Scientist: Our target is an LpdD-like chaperone-like domain-containing protein from Bacillota, possibly just one domain of it: MFRIGFVDTLPGKEPIYLTMNAESIRRVEACAGTGRHVVRAAATVTPDGVIVELLGGERPHVGAVALGMPRPSLEDPSRVSSNVAVVPVLGHKDDEVARPAAARAAQELNRIVVVVAGLHVDRAGPDDIKLLVKNAGTALDRLIELVRQASGGSAC

The starting nanobody, numbered sequentially along its chain, is: QVQLQESGGGLVQAGGSLRLSCAASGSTSNIFRMGWYRQAPGKLRELVAAIYSDGVTIYADSVKGRFTISRDNAKNTVYLQMNSLKAEDTAVYYCNARSSEGGSYFFYWGQGTQVTVSS

Modelled complex:
């Protein structure tokens, strides 16, 4: 808990201090993989939604942003589905990771989720891409579990 | 595509043990997690235990200390050792696999195997 204060200088008045409760915002993180294929998933959990960074490899970057919006499934209203809006960064294919991650996280958490994805390995071959994608799946899966547990922490 | 085949279910007395097996076949290289869920009649399907491809395990609180998930070195078969079984463990047990390919997430389910714990 930390304090943000300001002073009201009106005569005869006590100063007014505002206290911000940091416990309404949580940070969690999870990792998967080793070496140049490490992927880190980090979340800022707010009362209204979750902000996710899905970054990894040798040059983590901002490659795409995806907004996942949960909704009742049209085929089975007792299940959660999602709509996703995606903004790719020109010259990157991280939208192919960001979109499914946002869809998945929004469905699993039944919350609005923003995912920023950026995965890169220099001179990547098909095996590097497969491993990064697998590690991203693992890291995101672990992150979602931490968010559900209503606790802060790290699985790195 | 991934196919999952469960085995090892059956009838057991309370306090007894069972070992479930789940073999994965098909396109298994992108599976990052395998595990077990269970569903009793009239209840929602719930996670029992899971194991990630790097060996990390998770367990539902209701089974911690009694159940152990493990994987053979081939990474295509997972096992659930169920000890100290209770009546509330009675359910259909489903194998689950999760994969990530091309950025998309895929969830695979087995047909289920019945576990019945009698008093």
């Amino acid at each position: 808990m930390f304090r943000i204060g300001f002073v009201d200088t009106l005569p005869g008045k006590e100063p007014i201090y505002l206290t911000m409760n940091a416990e309404s915002i949580r940070r969690v993180e999870a990792c998967a993989g080793t070496g140049r294929h490490v992927v880190r998933a980090a979340a800022t959990v707010t009362p209204d939604g979750v902000i996710v960074e899905l970054l990894g490899g040798e040059r983590p970057h901002v490659g795409a942003v995806a907004l996942g919006m949960p909704r009742p499934s049209l085929e089975d209203p007792s299940r959660v589905s999602s709509n996703v809006a995606v903004v790719p960064v020109l010259g990157h294919k991280d939208d192919e990771v960001a979109r499914p991650a946002a869809a998945r996280a929004a469905q699993e958490l039944n919350r609005i989720v923003v995912v920023v994805a950026g995965l890169h390995v220099d001179r990547a071959g098909p095996d590097d891409i497969k491993l990064l994608v697998k590690n991203a799946g693992t890291a995101l899966d672990r992150l979602i579990e931490l968010v559900r547990q209503a606790s802060g922490g790290s699985a790195c | 595509q991934v196919q999952l085949q469960e085995s090892g279910g059956g009838l057991v007395q309370a306090g007894g043990s069972l070992r479930l097996s789940c073999a994965a076949s098909g396109s298994t290289s992108n599976i990052f997690r395998m595990g077990w869920y269970r569903q009793a009649p009239g209840k929602l399907r719930e996670l029992v235990a899971a194991i990630y491809s790097d060996g990390v395990t998770i367990y539902a609180d209701s089974v911690k200390g009694r159940f152990t998930i493990s994987r053979d070195n081939a990474k295509n078969t997972v096992y659930l050792q169920m000890n100290s079984l209770k009546a509330e463990d009675t359910a259909v047990y489903y194998c689950n696999a999760r994969s990530s390919e091309g950025g998309s997430y895929f969830f695979y389910w087995g047909q289920g195997t019945q576990v019945t714990v009698s008093s």

How does it sit?

Colleague: Every structure and binding effect here is a computed prediction, not a measurement. The nanobody lies against a helical surface. Its Arg33 and Arg98 form salt bridges with the target's Asp141, and its Asp54 pairs with the target's Arg142. The binder's Phe32 and Tyr52 rest against the helix around the target's Thr138, while its Tyr105 and Phe107 reach the target's Arg104.

Scientist: Take phenylalanine 32 to histidine, aspartate 54 to glutamine and serine 100 to histidine. Is the predicted binder stronger or weaker?

Colleague: Much weaker, with no reliable placement on the target. Phe32 in CDR1 covered the target's Lys134, Gly137, Thr138 and Asp141, Asp54 in CDR2 supplied a salt bridge, and Ser100 in CDR3 hydrogen-bonded to the target's Val133 backbone. Any of these mutations could be responsible.

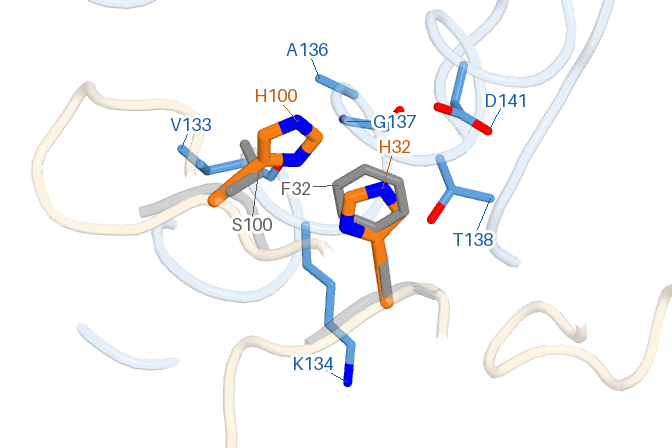
Phenylalanine 32 and serine 100 to histidine, laid onto the earlier pose near the target's Val133, Lys134 and Thr138, with old side chains gray, new ones orange and target residues blue. These views use one predicted model apiece and draw its polar contacts as dashes; some don't hold up in repeat predictions, and the text doesn't count them.

Scientist: What is the predicted binding consequence of arginine 33 to valine?

Colleague: Decline, and a steep one. No convincing complex emerges. Valine cannot make this CDR1 arginine's salt bridge to the target's Asp141, which the starting design seems to need.

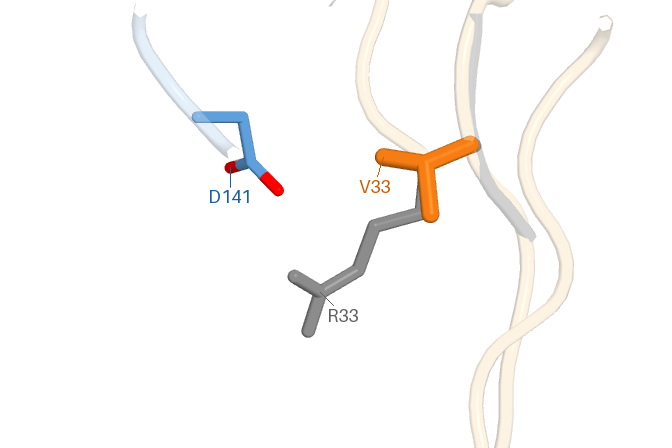
Arginine 33 to valine, laid onto the earlier pose beside the target's Asp141.

Scientist: Does arginine 98 to lysine compromise predicted binding?

Colleague: No, it's an improvement, and becomes the working design. In CDR3, Arg98 paired with the target's Asp141 but sat near the like-charged Arg104. Lysine keeps that pairing, adds one with the target's Glu108 and avoids Arg104. That better charge arrangement may explain the gain in this pose.

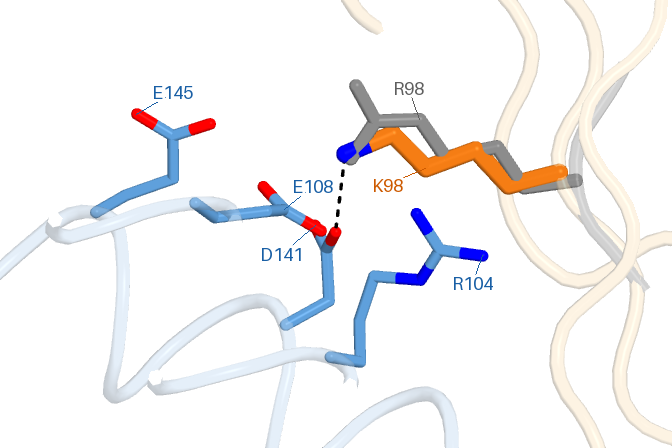
Arginine 98 to lysine among the target's Arg104, Glu108, Asp141 and Glu145.

Scientist: Is tyrosine 52 to serine likely to harm binding?

Colleague: Yes, the prediction is severe harm, with no dependable pose. This CDR2 tyrosine lay against the target's Thr138, Asp141 and Arg142 and hydrogen-bonded to Asp141. Serine retains a hydroxyl but presumably lacks the reach and surface to substitute.

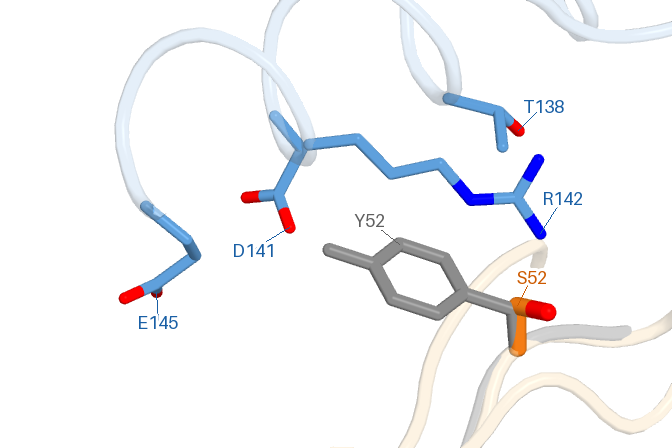
Tyrosine 52 to serine, laid onto the earlier pose by the target's Thr138, Asp141 and Arg142.

Scientist: Is a variant with isoleucine 31 to tyrosine, phenylalanine 32 to tryptophan and tyrosine 52 to histidine worth pursuing?

Colleague: No, it is predicted to bind far worse, and its placement is uncertain. Ile31 in CDR1 bonded through its backbone to the target's Lys134, while Phe32 and Tyr52 covered the helix. All the replacements have aromatic rings, so aromatic character alone seems insufficient, though I can't single out a culprit.

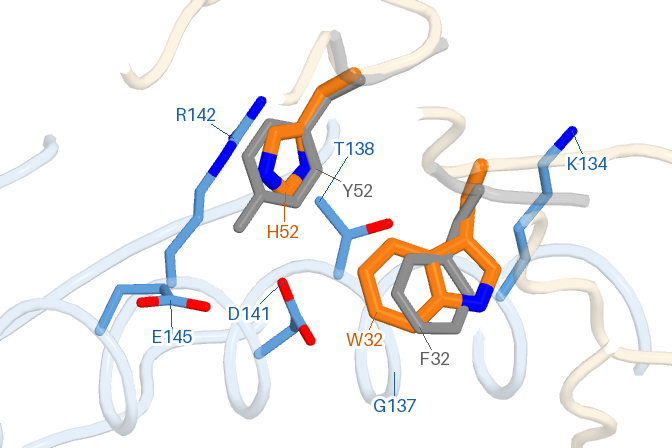
Tyrosine 52 to histidine and phenylalanine 32 to tryptophan, laid onto the earlier pose along the target's Lys134, Thr138 and Asp141.

Scientist: If we change asparagine 30 to serine, do we lose affinity?

Colleague: No, predicted affinity is about the same, and the working design stays. Either residue at this CDR1 position only grazes the target's Lys134. The binder's Phe107 loses contact with the target's Glu108, at little apparent cost.

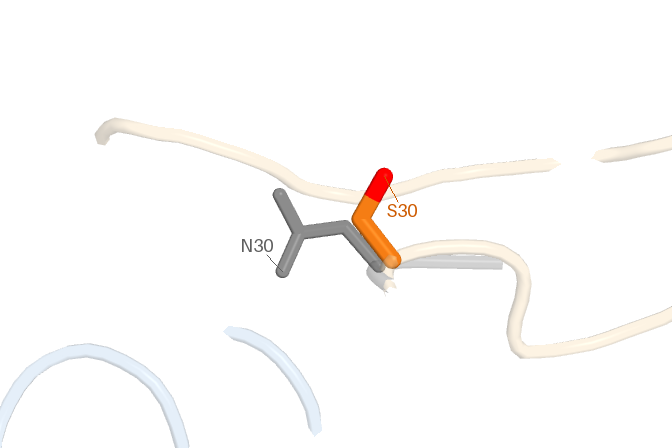
Asparagine 30 to serine, with no target residue close enough to draw.

Scientist: Would you expect stronger or weaker binding from serine 29 to arginine, asparagine 30 to tyrosine and glutamate 101 to tyrosine?

Colleague: Weaker, as modelled. Ser29 in CDR1 had a backbone hydrogen bond to the target's Lys134, Asn30 brushed that lysine, and Glu101 in CDR3 brushed the target's Val133. None of the replacements holds a lasting contact. The binder's Phe32 also comes away from the target's Lys134, Gly137 and Thr138, suggesting a disturbed CDR1.

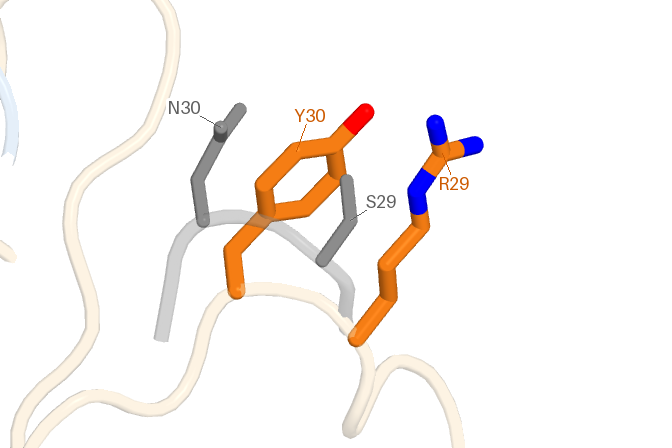
Serine 29 to arginine and asparagine 30 to tyrosine, with no target residue close enough to draw.

Scientist: How would you sum up the predicted effect of serine 53 to aspartate with glycine 103 to methionine?

Colleague: Improvement, a large one, making this the working design. Ser53 in CDR2 hardly reached the target's Lys134, whereas aspartate forms a salt bridge with it. In CDR3, methionine turns glycine's faint contacts into packing against the target's nonpolar Val97, Pro100 and Val133. Both plausibly help.

The binder's Lys98 also pairs with the target's Glu145, though it now sits near Arg104. The gain comes despite the binder's Ser29 and Phe32 letting go of the target's Lys134, and Phe32 leaving Gly137.

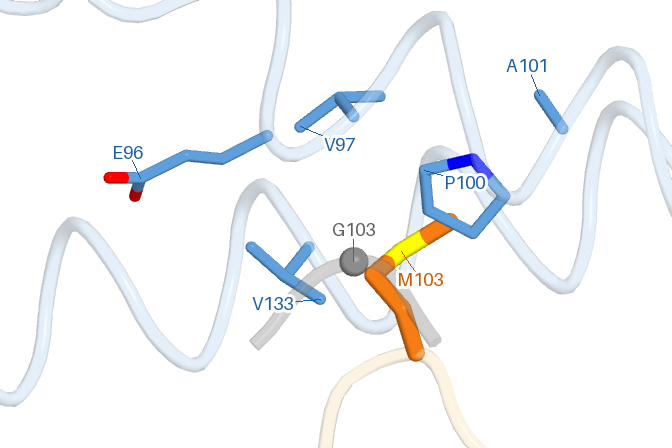
Glycine 103 to methionine beside the target's Val97, Pro100 and Val133.

Scientist: Does tyrosine 52 to glutamine compromise binding relative to the working design?

Colleague: Yes, badly in the prediction, which finds no trustworthy arrangement. Glutamine can hydrogen-bond, but probably cannot replace the flat ring against the target's Thr138, Asp141 and Arg142.

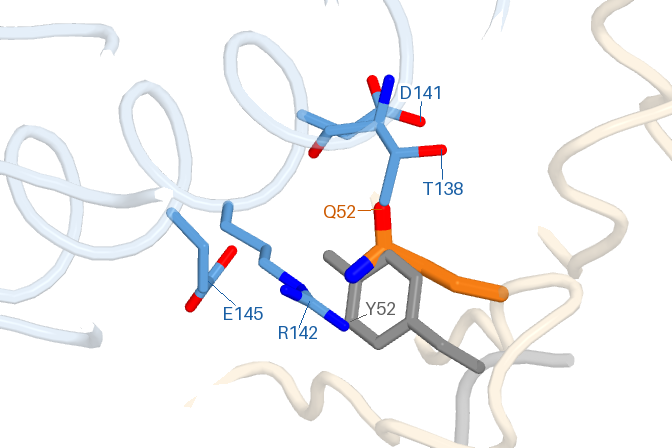
Tyrosine 52 to glutamine near the target's Thr138, Asp141 and Arg142.

Scientist: Is tyrosine 52 to serine likely to be harmful in the present design?

Colleague: Yes, again very harmful as computed, and the pose is unresolved. The added contacts elsewhere apparently cannot make up for losing the ring and its hydrogen bond to the target's Asp141.

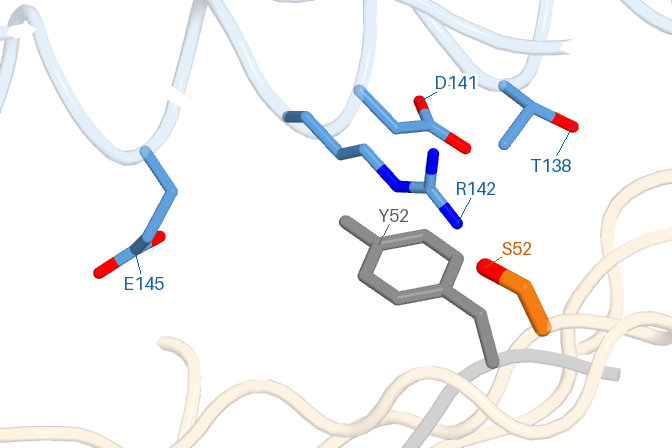
Tyrosine 52 to serine near the target's Thr138, Asp141 and Arg142.

Scientist: Is it worth pursuing arginine 33 to valine with serine 100 to methionine and serine 104 to aspartate?

Colleague: Yes, it is predicted to bind better, and we carry it forward. Valine gives up salt bridges to the target's Asp141 and Glu145, and only skims Asp141. Ser100 had no stable contact by now, but methionine settles against the target's Lys134 and Gly137. The binder's position 104, also in CDR3, holds no steady contact either way.

Elsewhere, the binder's Phe32 regains the target's Thr138, framework Tyr37 hydrogen-bonds to the target's Glu145, and Ile58 shifts from that glutamate to Arg142. Valine 33 alone was very costly in the starting design, so its tolerability seems to depend on the accompanying or earlier mutations.

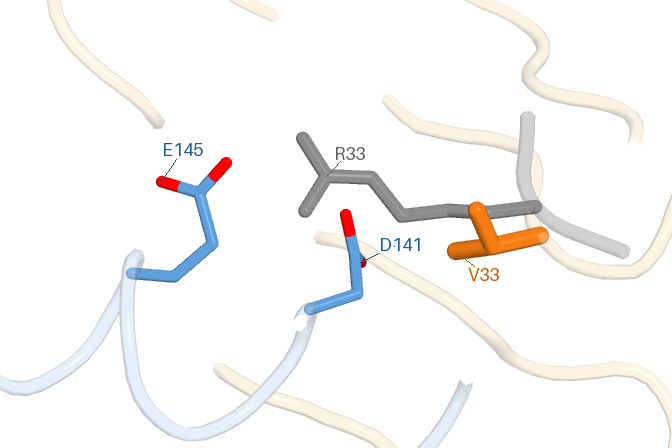
Arginine 33 to valine near the target's Asp141 and Glu145.

Scientist: Do we lose affinity with glycine 102 to lysine and tyrosine 105 to histidine?

Colleague: No, modelled affinity holds about level, so the working design is unchanged. In CDR3, position 102 remains at the fringe of the target's Val133. Histidine keeps tyrosine's packing against the target's Arg104 and Gly137, and trades a hydrogen bond to the Gly137 backbone for one to Arg104, seemingly an even exchange.

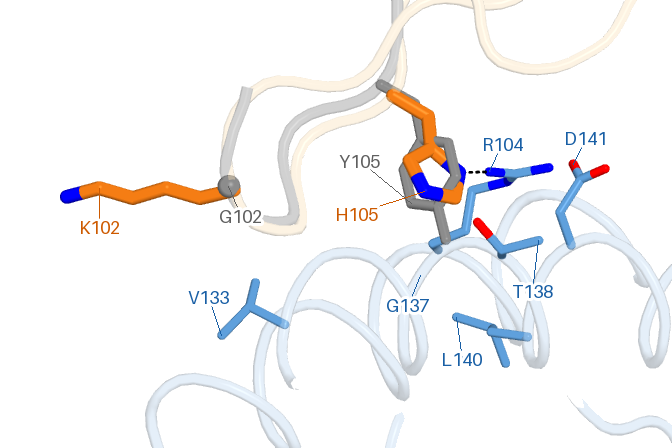
Tyrosine 105 to histidine and glycine 102 to lysine near the target's Arg104, Val133 and Gly137.

Scientist: What about methionine 100 to tyrosine with methionine 103 to asparagine: stronger or weaker?

Colleague: Far weaker, by prediction. Met100 lay against the target's Lys134 and Gly137, but tyrosine merely brushes Thr138. Met103 had spread across the target's Val97, Pro100, Ala101, Val133, Ala136 and Gly137, while the shorter, polar asparagine scarcely meets Val133. The binder's Phe107 also leaves the target's Arg104. Lost nonpolar packing is the likely cause, though the two mutations can't be separated.

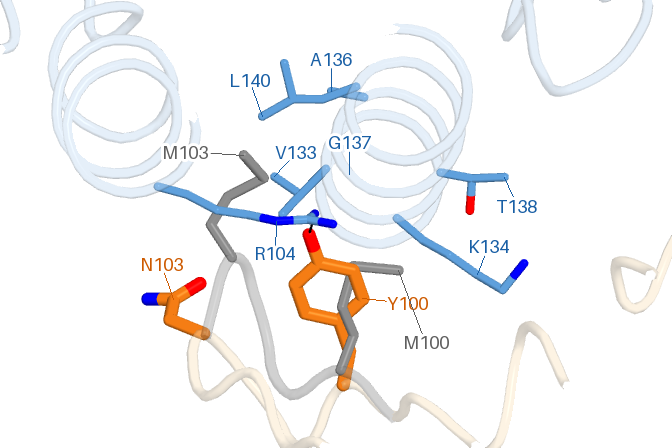
Methionine 103 to asparagine and methionine 100 to tyrosine near the target's Val133, Lys134 and Gly137.

Scientist: A verdict on the predicted effect of tyrosine 52 to threonine, lysine 98 to aspartate and phenylalanine 107 to aspartate?

Colleague: Decline. It is large, and leaves no credible binding mode. Besides removing Tyr52's ring, the variant puts a negative charge where Lys98 paired with the target's Asp141 and Glu145, inviting repulsion. It also removes the CDR3 ring resting against the target's Arg104 and Glu108. Each could contribute.

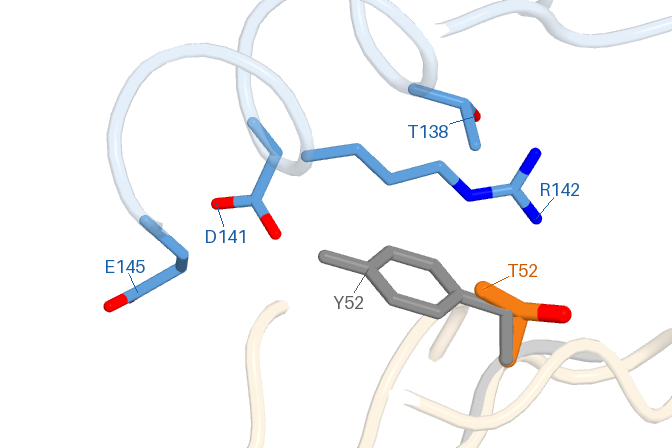
Tyrosine 52 to threonine, laid onto the earlier pose by the target's Thr138, Asp141 and Arg142.

Scientist: Does phenylalanine 32 to leucine with isoleucine 58 to asparagine compromise binding?

Colleague: Yes, predicted binding falls sharply. Leucine keeps the target's Thr138 but swaps Asp141 for Lys134. In CDR2, Ile58 nestled against the target's Arg142 and Ala155, whereas asparagine only grazes Glu145. Both methionines shift their contacts, and the binder's Lys98 loses packing against the target's Asp141 and nears the like-charged Arg148. The fit seems disturbed well beyond the mutated sites.

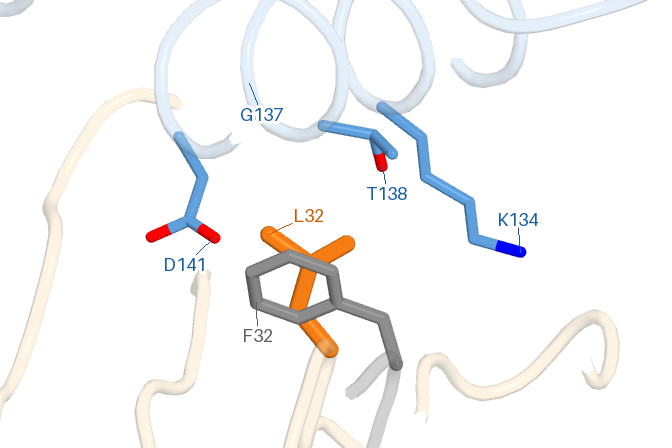
Phenylalanine 32 to leucine near the target's Lys134, Thr138 and Asp141.

Scientist: Is tyrosine 59 to tryptophan with lysine 98 to arginine likely to be harmful?

Colleague: No, it is predicted to be neutral, and isn't adopted. Position 59 in CDR2 bonds to the target's Gln149 through its backbone, which tryptophan preserves. Arginine reproduces lysine's salt bridges to the target's Asp141 and Glu145 and its closeness to Arg104, while the binder's Tyr37 gains packing against Glu145. Lysine's earlier advantage may therefore belong to the earlier pose.

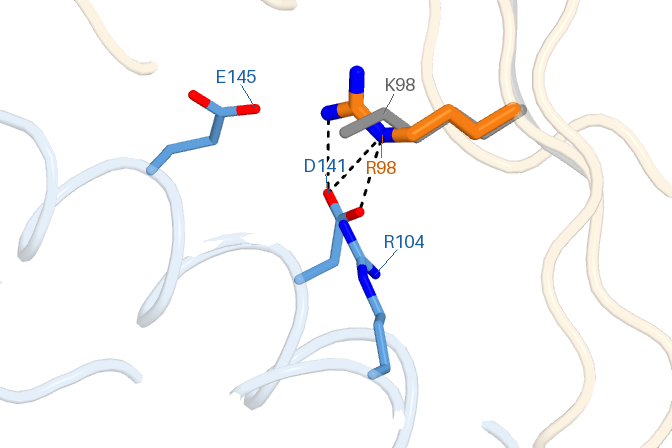
Lysine 98 to arginine among the target's Arg104, Asp141 and Glu145.

Scientist: Which design comes out best overall?

Colleague: The one carrying Val33, Asp53, Lys98, Met100, Met103 and Asp104. It is predicted to bind far better than the start, with a confidently modelled interface: QVQLQESGGGLVQAGGSLRLSCAASGSTSNIFVMGWYRQAPGKLRELVAAIYDDGVTIYADSVKGRFTISRDNAKNTVYLQMNSLKAEDTAVYYCNAKSMEGMDYFFYWGQGTQVTVSS

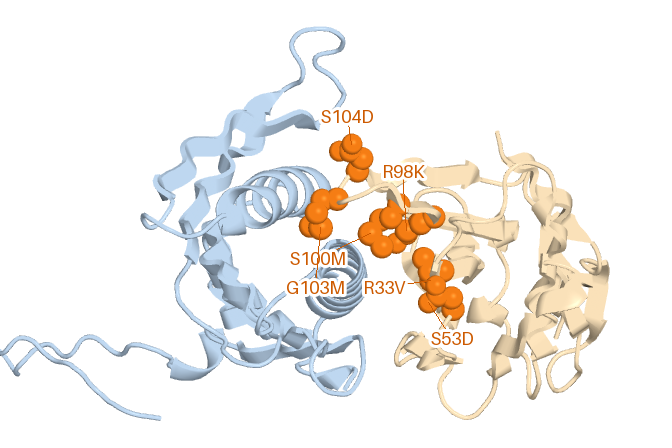
The final complex, with the target pale blue, the binder pale orange and side chains that differ from the start as orange spheres.

Scientist: So what does this target want from a binder?

Colleague: The predictions favor tyrosine at binder position 52, against the target's Thr138, Asp141 and Arg142, most clearly. They also favor a positive side chain at 98 facing the target's Asp141 and Glu145, and aspartates at 53 and 54 facing its Lys134 and Arg142. Flexible, nonpolar methionines suit binder positions 100 and 103, the latter covering the patch around the target's Val97, Pro100 and Val133.

They support keeping the binder's Phe32, Ile58 and Phe107 for packing, with tyrosine or histidine at 105, although that evidence comes from combined mutations. Avoid small or polar replacements for Tyr52, and be wary of an acid at 98, polar residues at 58 or 103, and removing Arg33 without supporting contacts elsewhere.